Questions for a nanobody on a bacterial HTH arsR-type protein

How does a small protein hold on to a surface that is greasy in one spot and strongly charged in the next? That is the chemical problem here. The target is an HTH arsR-type domain-containing protein from Bacteria, and ArsR-family proteins are typically DNA-binding regulators of transcription. The site in question mixes isoleucine, leucine and alanine with several lysines and arginines, plus a lone glutamate. A binder needs oily side chains for the first group, and acidic or hydrogen-bonding ones for the second, all in one arrangement.

The binder is a nanobody, a single antibody domain that makes contact mostly through three loops, CDR1, CDR2 and CDR3. Everything said here about structure or binding comes out of computed predictions; none of it has been measured. Residues are numbered sequentially along each chain as shown, not by an antibody scheme.

Target sequence: MENIVDIMKALSDETRLRIINLLFIKDLCVCDIVETLEITQTKASRHLKYLKNAGLVEDRKKAQWVYYSAVRNTNNKFIDSLIHENIRSKEPYKSDLSNLEAWIIRKDIECD

Starting nanobody: QVQLQESGGGLVQAGGSLRLSCAKSGRGFSPLITGWFRQAPGKEREFVAAILWDLGSTNYADSVKGRFTILRDKGMNTAYLQMNSLEPEDTAVYYCAADLRDYSTGDYRKFWGQGTQVTVSS

Predicted starting complex, target first:
């Protein structure tokens, strides 16, 4: 069970908050995060590992891809409120959602 | 079986307006993102607009900003593309696409409509 201090440390970074905000919409591969946030794959992977070690995300293999999901349980329920009430209406998080929706719907045409 | 059906296309004079509809039918999937694309003869299919179903967040191609509006009606399971100030360059087959979540597996699948013709005459 992850302690609250480790969770708060993991959330004390803009890039990790941006990633968590996206994962509350949909499970994503690293490439989805890279394209949406316009960060390097190395940066995305490093922050995903940090979030995973804090118990905030988990990964799953499906075919040849690794998907990341936000972990939602009673210990981190306050994160829903943080996202919905405090960050989603503000930049860069608002634009991140707009960019996510464009990327997800467009990528079928360009092959994942 | 899930289907996306476009309607509302047709012939309109430059400066006119049209509203396209994309109705989702079928069971077992919930919408996450709905979008519109268009393809003119001899050109690649291009993105027009998208809407995040639950939150209503939108995204538009630069070429249509200020003229087109994407909307959705959750009760009717339908997305709309309101097209104003139409120009001959908007002439294309318009396709809707949706990223839908399968209730039973939690997996996502993308579905495409058959397309509806929009023709803008000068």
């Amino acid at each position: 069970m992850e302690n609250i201090v480790d969770i708060m440390k993991a959330l004390s970074d803009e890039t990790r908050l941006r990633i968590i905000n996206l994962l509350f919409i949909k499970d994503l591969c690293v490439c989805d995060i890279v394209e949406t946030l316009e960060i390097t794959q190395t940066k995305a992977s490093r922050h995903l590992k940090y979030l995973k070690n804090a118990g905030l995300v988990e990964d799953r293999k499906k075919a040849q891809w690794v998907y990341y999901s936000a972990v939602r349980n009673t210990n981190n329920k306050f994160i829903d409120s943080l996202i919905h009430e405090n960050i989603r209406s503000k930049e860069p998080y608002k634009s991140d959602l707009s960019n996510l929706e464009a990327w997800i719907i467009r990528k079928d045409i360009e092959c994942d | 079986q899930v289907q996306l059906q476009e309607s509302g296309g047709g012939l309109v004079q430059a400066g006119g307006s049209l509203r396209l509809s994309c109705a989702k039918s079928g069971r077992g999937f919930s919408p996450l993102i709905t979008g519109w694309f268009r393809q003119a003869p001899g050109k690649e299919r291009e993105f027009v607009a998208a809407i995040l179903w639950d939150l209503g967040s939108t995204n538009y191609a630069d070429s249509v900003k200020g003229r087109f509006t994407i909307l959705r009606d959750k009760g009717m399971n339908t997305a709309y593309l309101q097209m104003n100030s139409l120009e001959p360059e908007d002439t294309a087959v318009y396709y809707c696409a949706a990223d839908l979540r399968d209730y039973s597996t939690g997996d996502y699948r993308k579905f495409w409509g058959q397309g509806t013709q929009v023709t803008v005459s000068s």

Consider first what the starting design does. In CDR1, I33 packs against the target's E101, I104 and I105. In CDR2, L52 packs on the target's I25 and E101, L55 rests on R88, and N59 hydrogen-bonds to S98. In CDR3, D99 and D107 form salt bridges with the target's K26 and K62, Y108 packs on K26, and K110 hydrogen-bonds to the backbone of I105. This is the first incumbent, and each design below is compared with the incumbent of its moment.

Does the pair L55->W and D99->I weaken or strengthen binding to the target? Prediction: neither; it holds steady, and the incumbent stays. In CDR2, L55 touches only the target's R88, while W55 spreads over H84, R88 and L97. In CDR3, D99 gives up its salt bridge with the target's K26, and I99 packs on the target's D108 and I109 instead. The whole binder also shifts on the surface. Perhaps the wider aromatic contact offsets the lost charge pairing, but the two substitutions are not separated here.

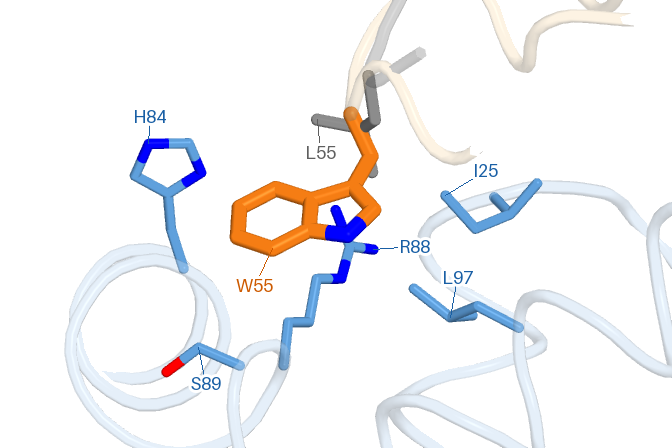
Close-up of L55->W, with the old side chain in gray, the new one in orange and the target's I25, H84, R88, S89 and L97 in blue. Throughout, dashed lines are the polar contacts of just the one model drawn; the text follows the consensus of the predictions, so the two can differ.

Would a variant with I51->L and T58->R bind the target better or worse than the incumbent? Prediction: neither; about the same, so the incumbent is kept. Both positions are in CDR2. I51 only grazes the target's E101, and L51 does likewise. T58 hydrogen-bonds to S98 and E101 through its backbone, and R58 keeps both bonds. A likely reason for the quiet result is that a bond made by the backbone can survive a change of side chain.

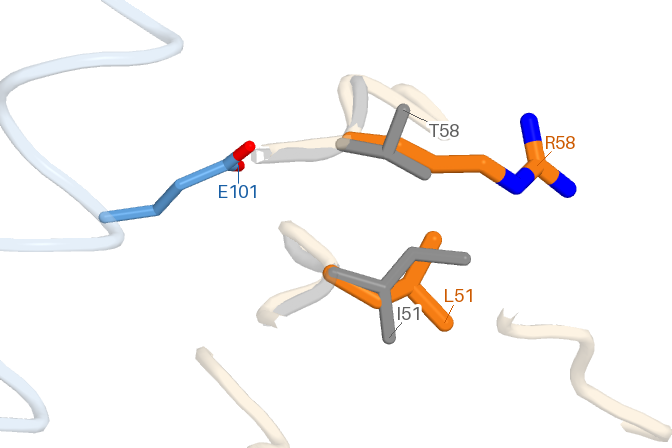
Close-up of T58->R and I51->L, with the target's E101.

Might the variant carrying G35->H and Y108->W be expected to bind the target more poorly? Prediction: yes, far more poorly, and the incumbent stands. G35, in CDR1, lightly touches the target's I105; Y108, in CDR3, packs on K26. With both replaced, the model no longer settles the nanobody on this site with confidence, so there are no new contacts to read. Histidine is much bulkier than glycine, which may matter, but the pair cannot tell us which substitution does the damage.

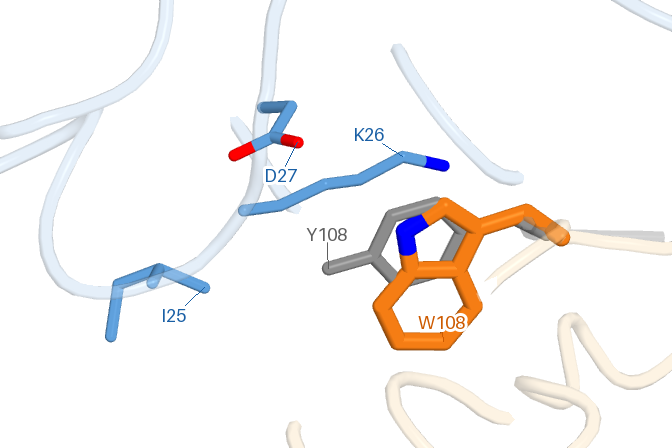
Close-up of Y108->W, the variant laid onto the earlier design's position, with the target's I25, K26 and D27.

Is the K110->N variant a weaker or stronger partner for the target? Prediction: weaker, it appears, and by a wide margin; the incumbent remains. K110 sits late in CDR3, where its side chain hydrogen-bonds to the backbone of the target's I105 and packs on that same residue. For N110, no trustworthy placement emerges. Asparagine is polar too, but it is shorter and uncharged, so a plausible inference is that it cannot replace lysine's reach. Here a single substitution carries the whole effect.

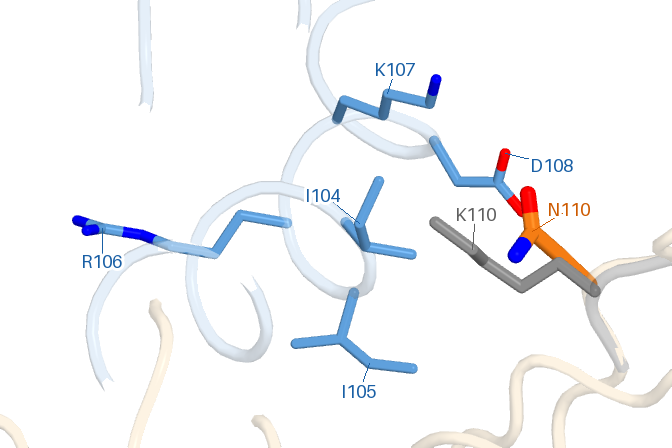
Close-up of K110->N, the variant laid onto the earlier design's position, with the target's I104, I105, R106, K107 and D108.

Would I51->N plus D99->W tighten or loosen the grip on the target? Prediction: loosen it, drastically, so nothing is carried forward. I51 in CDR2 makes only slight contact with the target's E101, whereas D99 in CDR3 holds a salt bridge with K26 and packs on I104. The modelled complex loses its certainty when both change. Is the missing charge to blame? Not obviously, since D99->I also lost it, in a pair that held steady. The bulk of tryptophan is a possible cause, though I51->N may contribute.

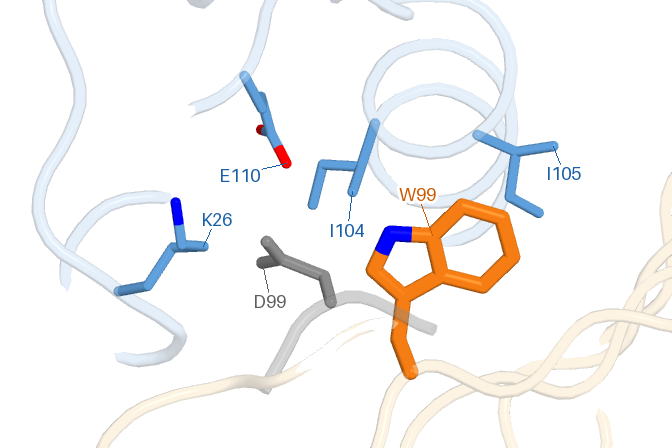
Close-up of D99->W, with the target's K26, I104, I105 and E110.

Please excuse the basic question, but what does L55->I together with D99->E do to affinity for the target? Prediction: reduces it, clearly though not catastrophically; the incumbent holds its place. I55 makes only faint contact with the target's I25, R88 and L97, in place of L55's firmer packing on R88. E99 keeps the salt bridge with K26, yet it now lies close to the target's D108. Two acids side by side repel, which may be part of the cost. T58 also loses its backbone hydrogen bonds to S98 and E101, and the pair leaves the blame shared.

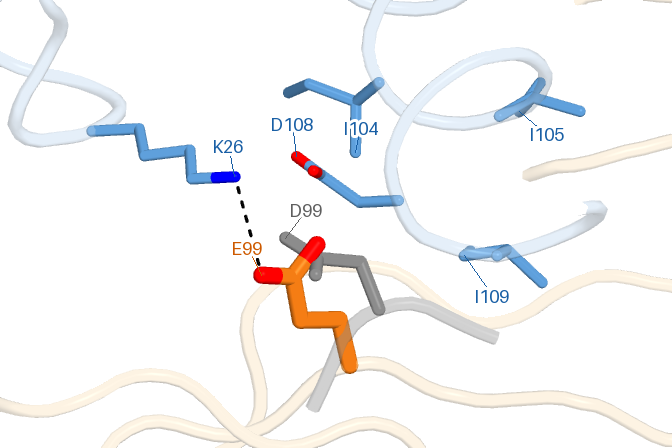
Close-up of D99->E, with the target's K26, I104, I105, D108 and I109.

Does combining Y108->W with K110->N weaken or strengthen binding to the target? Prediction: weakens it severely, and the incumbent is unchanged. Both residues belong to CDR3: Y108 packs on the target's K26, and K110 bonds to the backbone of I105. The variant has no reliably predicted interface. K110->N alone already gives a loss of this size, so the inference is that it could account for this result by itself. What Y108->W adds remains unknown.

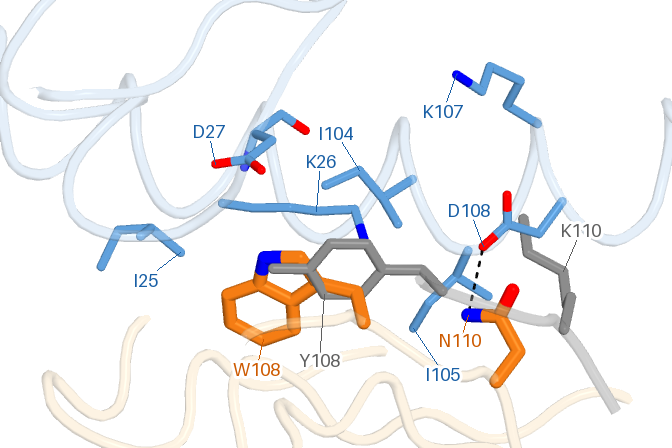
Close-up of K110->N and Y108->W, with the target's I25, K26, D27, I104, I105, K107 and D108.

Would the A50->H variant bind the target better or worse than the incumbent? Prediction: far worse, so the incumbent stays. A50 lies at the start of CDR2, lightly touching the target's E101 and I105. Once histidine takes its place, the model cannot dock the nanobody here convincingly. Alanine is small and histidine is much larger, so crowding is a reasonable inference. A residue with slight contact can still matter if there is little room around it.

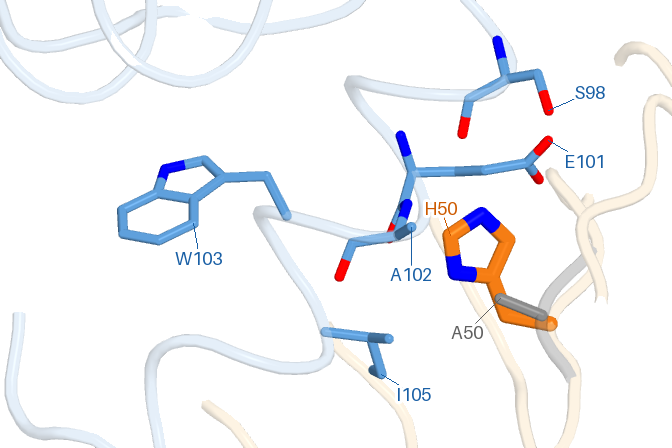
Close-up of A50->H, the variant laid onto the earlier design's position, with the target's S98, E101, A102, W103 and I105.

Might the P31->T variant be expected to bind the target more poorly? Prediction: no; it should bind better, and it becomes the new incumbent. Position 31 is in CDR1 and makes no steady contact with the target, either as proline or as threonine. The differences appear elsewhere: L52 now also packs on the target's L97, and Y108 on D27. Why should a residue that touches nothing matter? Proline restricts the backbone more than threonine does, so a small adjustment of the loop is possible, but the contacts do not prove it.

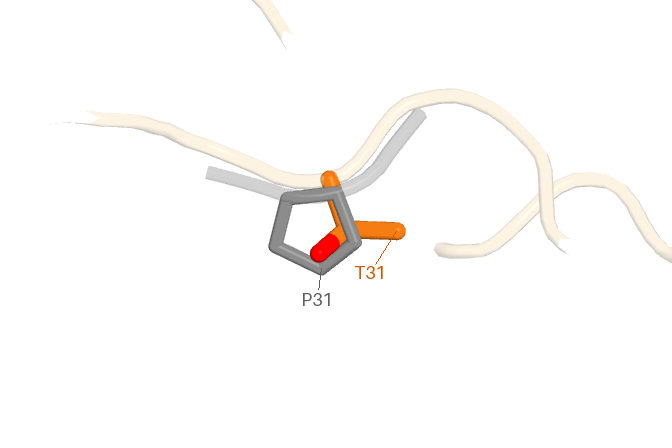
Close-up of P31->T, where no target residue is close enough to be drawn.

Is the Y108->L variant a weaker or stronger partner for the target? Prediction: weaker, it appears, and very much so; the incumbent with T31 is retained. In this incumbent, Y108 of CDR3 packs on the target's K26 and D27, and its side chain hydrogen-bonds to the backbone of D27. With L108, confidence in the complex is gone. Leucine is greasy but has neither an aromatic ring nor a polar group, so it cannot make that hydrogen bond, which is a likely part of the loss.

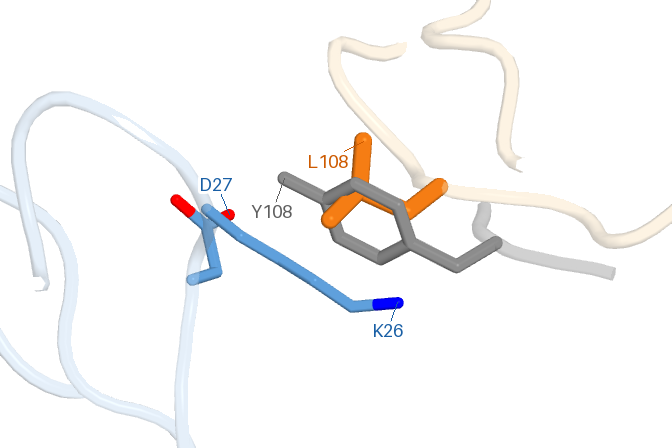
Close-up of Y108->L, with the target's K26 and D27.

Would L32->M with R101->K tighten or loosen the grip on the target? Prediction: tighten it, and this pair is carried forward as the new incumbent. L32, in CDR1, packs on the target's K26; M32 touches I25 and K26 only lightly. R101, in CDR3, has no steady contact with the target, and neither does K101. Elsewhere, L55 gains packing on I25 while L52 gives up L97. These exchanges do not plainly explain the gain, and neither substitution can claim it alone.

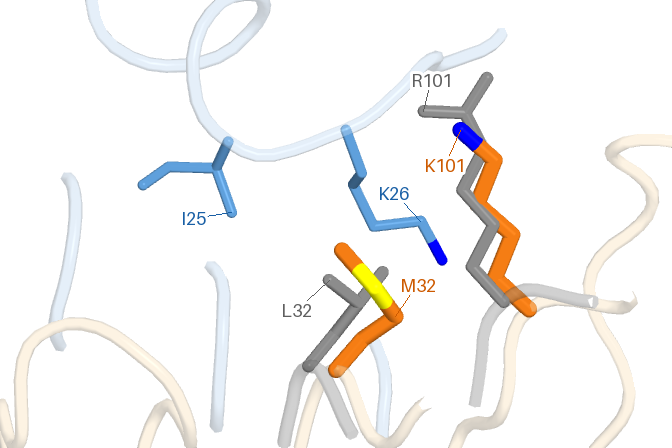
Close-up of L32->M and R101->K, with the target's I25 and K26.

Please excuse another basic question, but what does S57->H alongside K110->A do to affinity for the target? Prediction: reduces it, by a plain amount, and the incumbent is kept. H57, in CDR2, looks respectable: it hydrogen-bonds to the target's E101 and packs on L97 and S98, where S57 made only light contact. A110, in CDR3, barely meets I105, whereas K110 bonded to the backbone of both I105 and K107. Alanine's side chain cannot hydrogen-bond, so that loss probably weighs in. L52 also drops its backbone hydrogen bond to E101, and the pair keeps the causes tangled.

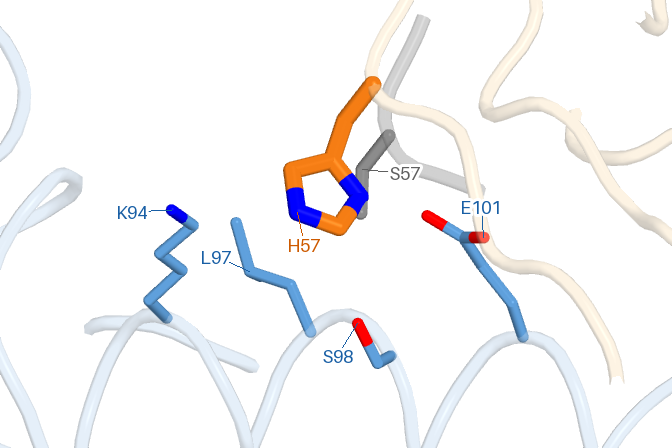
Close-up of S57->H, with the target's K94, L97, S98 and E101.

Does D99->W joined with G106->W weaken or strengthen binding to the target? Prediction: weakens it greatly; the incumbent does not change. Both positions are in CDR3. D99 pairs with the target's K26 and packs on I104, while G106 just brushes R60. After the double change, the predicted arrangement cannot be relied on. Two large tryptophans replace two much smaller residues, so crowding is again a fair inference, though not one that can be assigned to either position.

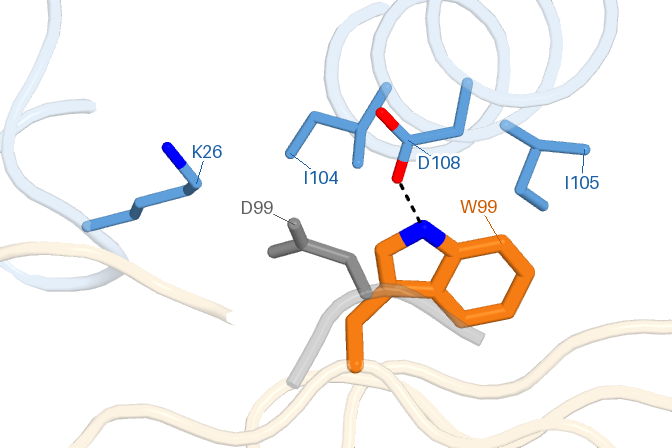
Close-up of D99->W, with the target's K26, I104, I105 and D108.

Would the I33->V variant bind the target better or worse than the incumbent? Prediction: neither; about the same, so the incumbent stays. I33 is in CDR1, packed on the target's E101, I104 and I105, and V33 packs on the same three. Both side chains are greasy and close in size, which probably explains the even result. Around them, F47 picks up contact with A102, and L52 loses its backbone hydrogen bond to E101.

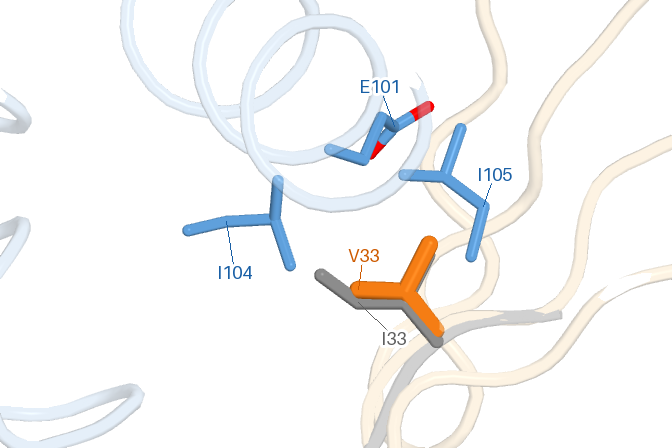
Close-up of I33->V, with the target's E101, I104 and I105.

Might the K110->Y variant be expected to bind the target more poorly? Prediction: yes, much poorer binding is expected, and the incumbent remains. K110 hydrogen-bonds to the backbone of the target's I105 and K107, and packs on I105. Y110 brings a ring and a polar group, but the model finds no dependable position for the binder. Size alone does not rescue this spot. The inference is that lysine's combination of length, flexibility and charge suits it, and tyrosine offers a rigid, neutral ring instead.

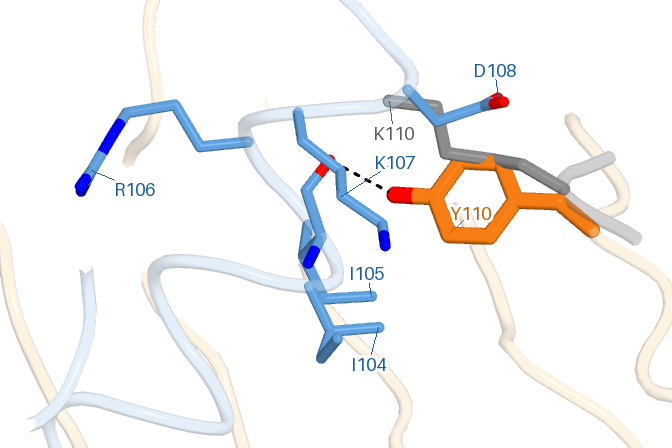
Close-up of K110->Y, with the target's I104, I105, R106, K107 and D108.

Is the variant with T34->V and L55->W a weaker or stronger partner for the target? Prediction: stronger, it appears, and it takes over as the incumbent. T34, in CDR1, has no steady contact with the target, and V34 has none either. In CDR2, L55 packs on the target's I25 and R88, while W55 covers H84, R88 and L97. L52 regains L97 as well. Tryptophan's large aromatic surface is a plausible source of the gain, but T34->V came with it, and its share is unknown.

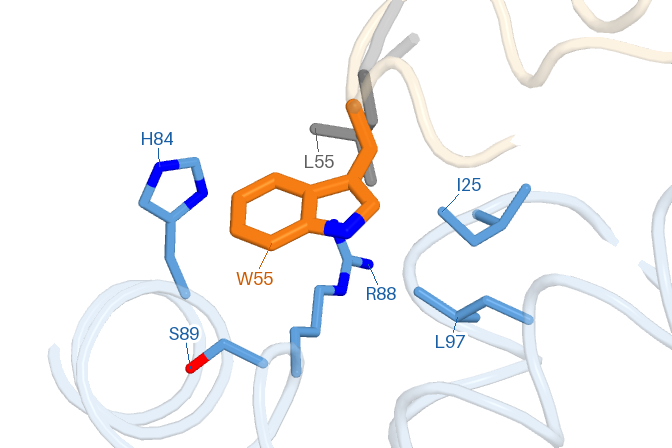
Close-up of L55->W, with the target's I25, H84, R88, S89 and L97.

Would D107->N tighten or loosen the grip on the target? Prediction: neither, most likely, so the incumbent is kept. D107, in CDR3, forms a salt bridge with the target's K62. N107 has no charge to offer, but it hydrogen-bonds to K62 and packs on it. The inference is that polar contact with this lysine is nearly enough, and that a full negative charge is not essential.

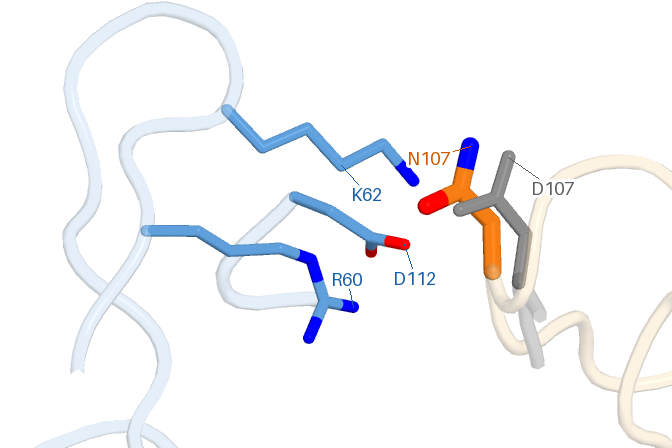
Close-up of D107->N, with the target's R60, K62 and D112.

Please excuse one more basic question: what does I33->V do to affinity for the target, now that the incumbent carries V34 and W55? Prediction: leaves it alone, and the incumbent stands. V33 still packs on the target's E101, I104 and I105, just as I33 does. D107 gains packing on K62, and L52 loses its backbone hydrogen bond to E101. The likely reason is the similarity of the two side chains, both greasy and of nearly the same size.

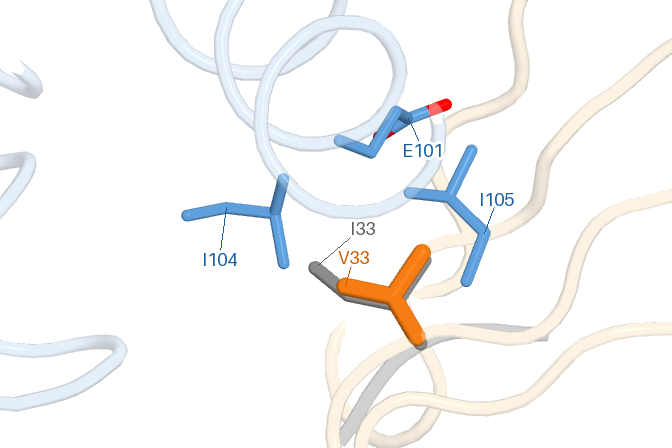
Close-up of I33->V, with the target's E101, I104 and I105.

The overall best is therefore the design that brought in T34->V and L55->W. Relative to the start it carries P31->T, L32->M, T34->V, L55->W and R101->K, and it is predicted to bind far better than the starting design, with a confidently modelled interface.

Best design: QVQLQESGGGLVQAGGSLRLSCAKSGRGFSTMIVGWFRQAPGKEREFVAAILWDWGSTNYADSVKGRFTILRDKGMNTAYLQMNSLEPEDTAVYYCAADLKDYSTGDYRKFWGQGTQVTVSS

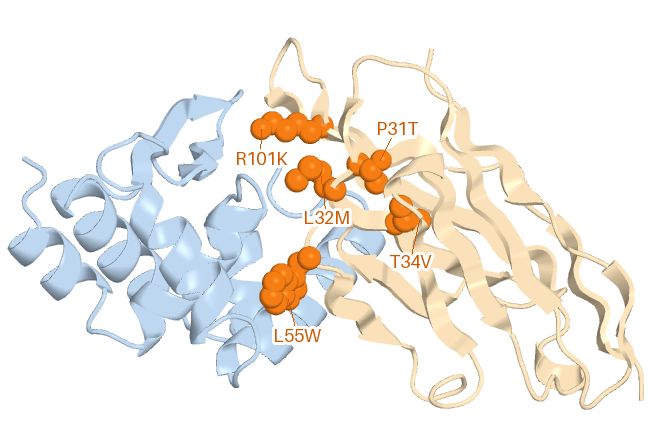
The whole final complex, with the target in pale blue, the binder in pale orange and the side chains that differ from the start as orange spheres.

So what does this target want from a binder? The predictions favor a lysine at 110, reaching the backbone of the target's I105 and K107: asparagine and tyrosine each fail badly there alone, and alanine appears in a pair that loses ground. They favor tyrosine at 108, against K26 and D27. Leucine fails there alone, while tryptophan was seen only in failing pairs, so its case is less certain. Position 50 wants something small; histidine is strongly disfavored.

Position 33 wants a greasy, branched side chain against E101, I104 and I105, and isoleucine and valine serve equally. Position 55 seems to reward a broad aromatic over H84, R88 and L97, although tryptophan came with a partner both times, once level and once better. Position 107 wants a polar partner for K62, charged or not.

Position 99 calls for more caution. Aspartate pairs with K26 and remains in the best design, but isoleucine held level in a pair, glutamate sat in a weaker one, and tryptophan in two that failed badly. Avoiding great bulk there is the safer reading. Finally, do not ignore residues that touch nothing: P31->T improves the prediction on its own, without steady contact of its own, and the contacts alone do not say why.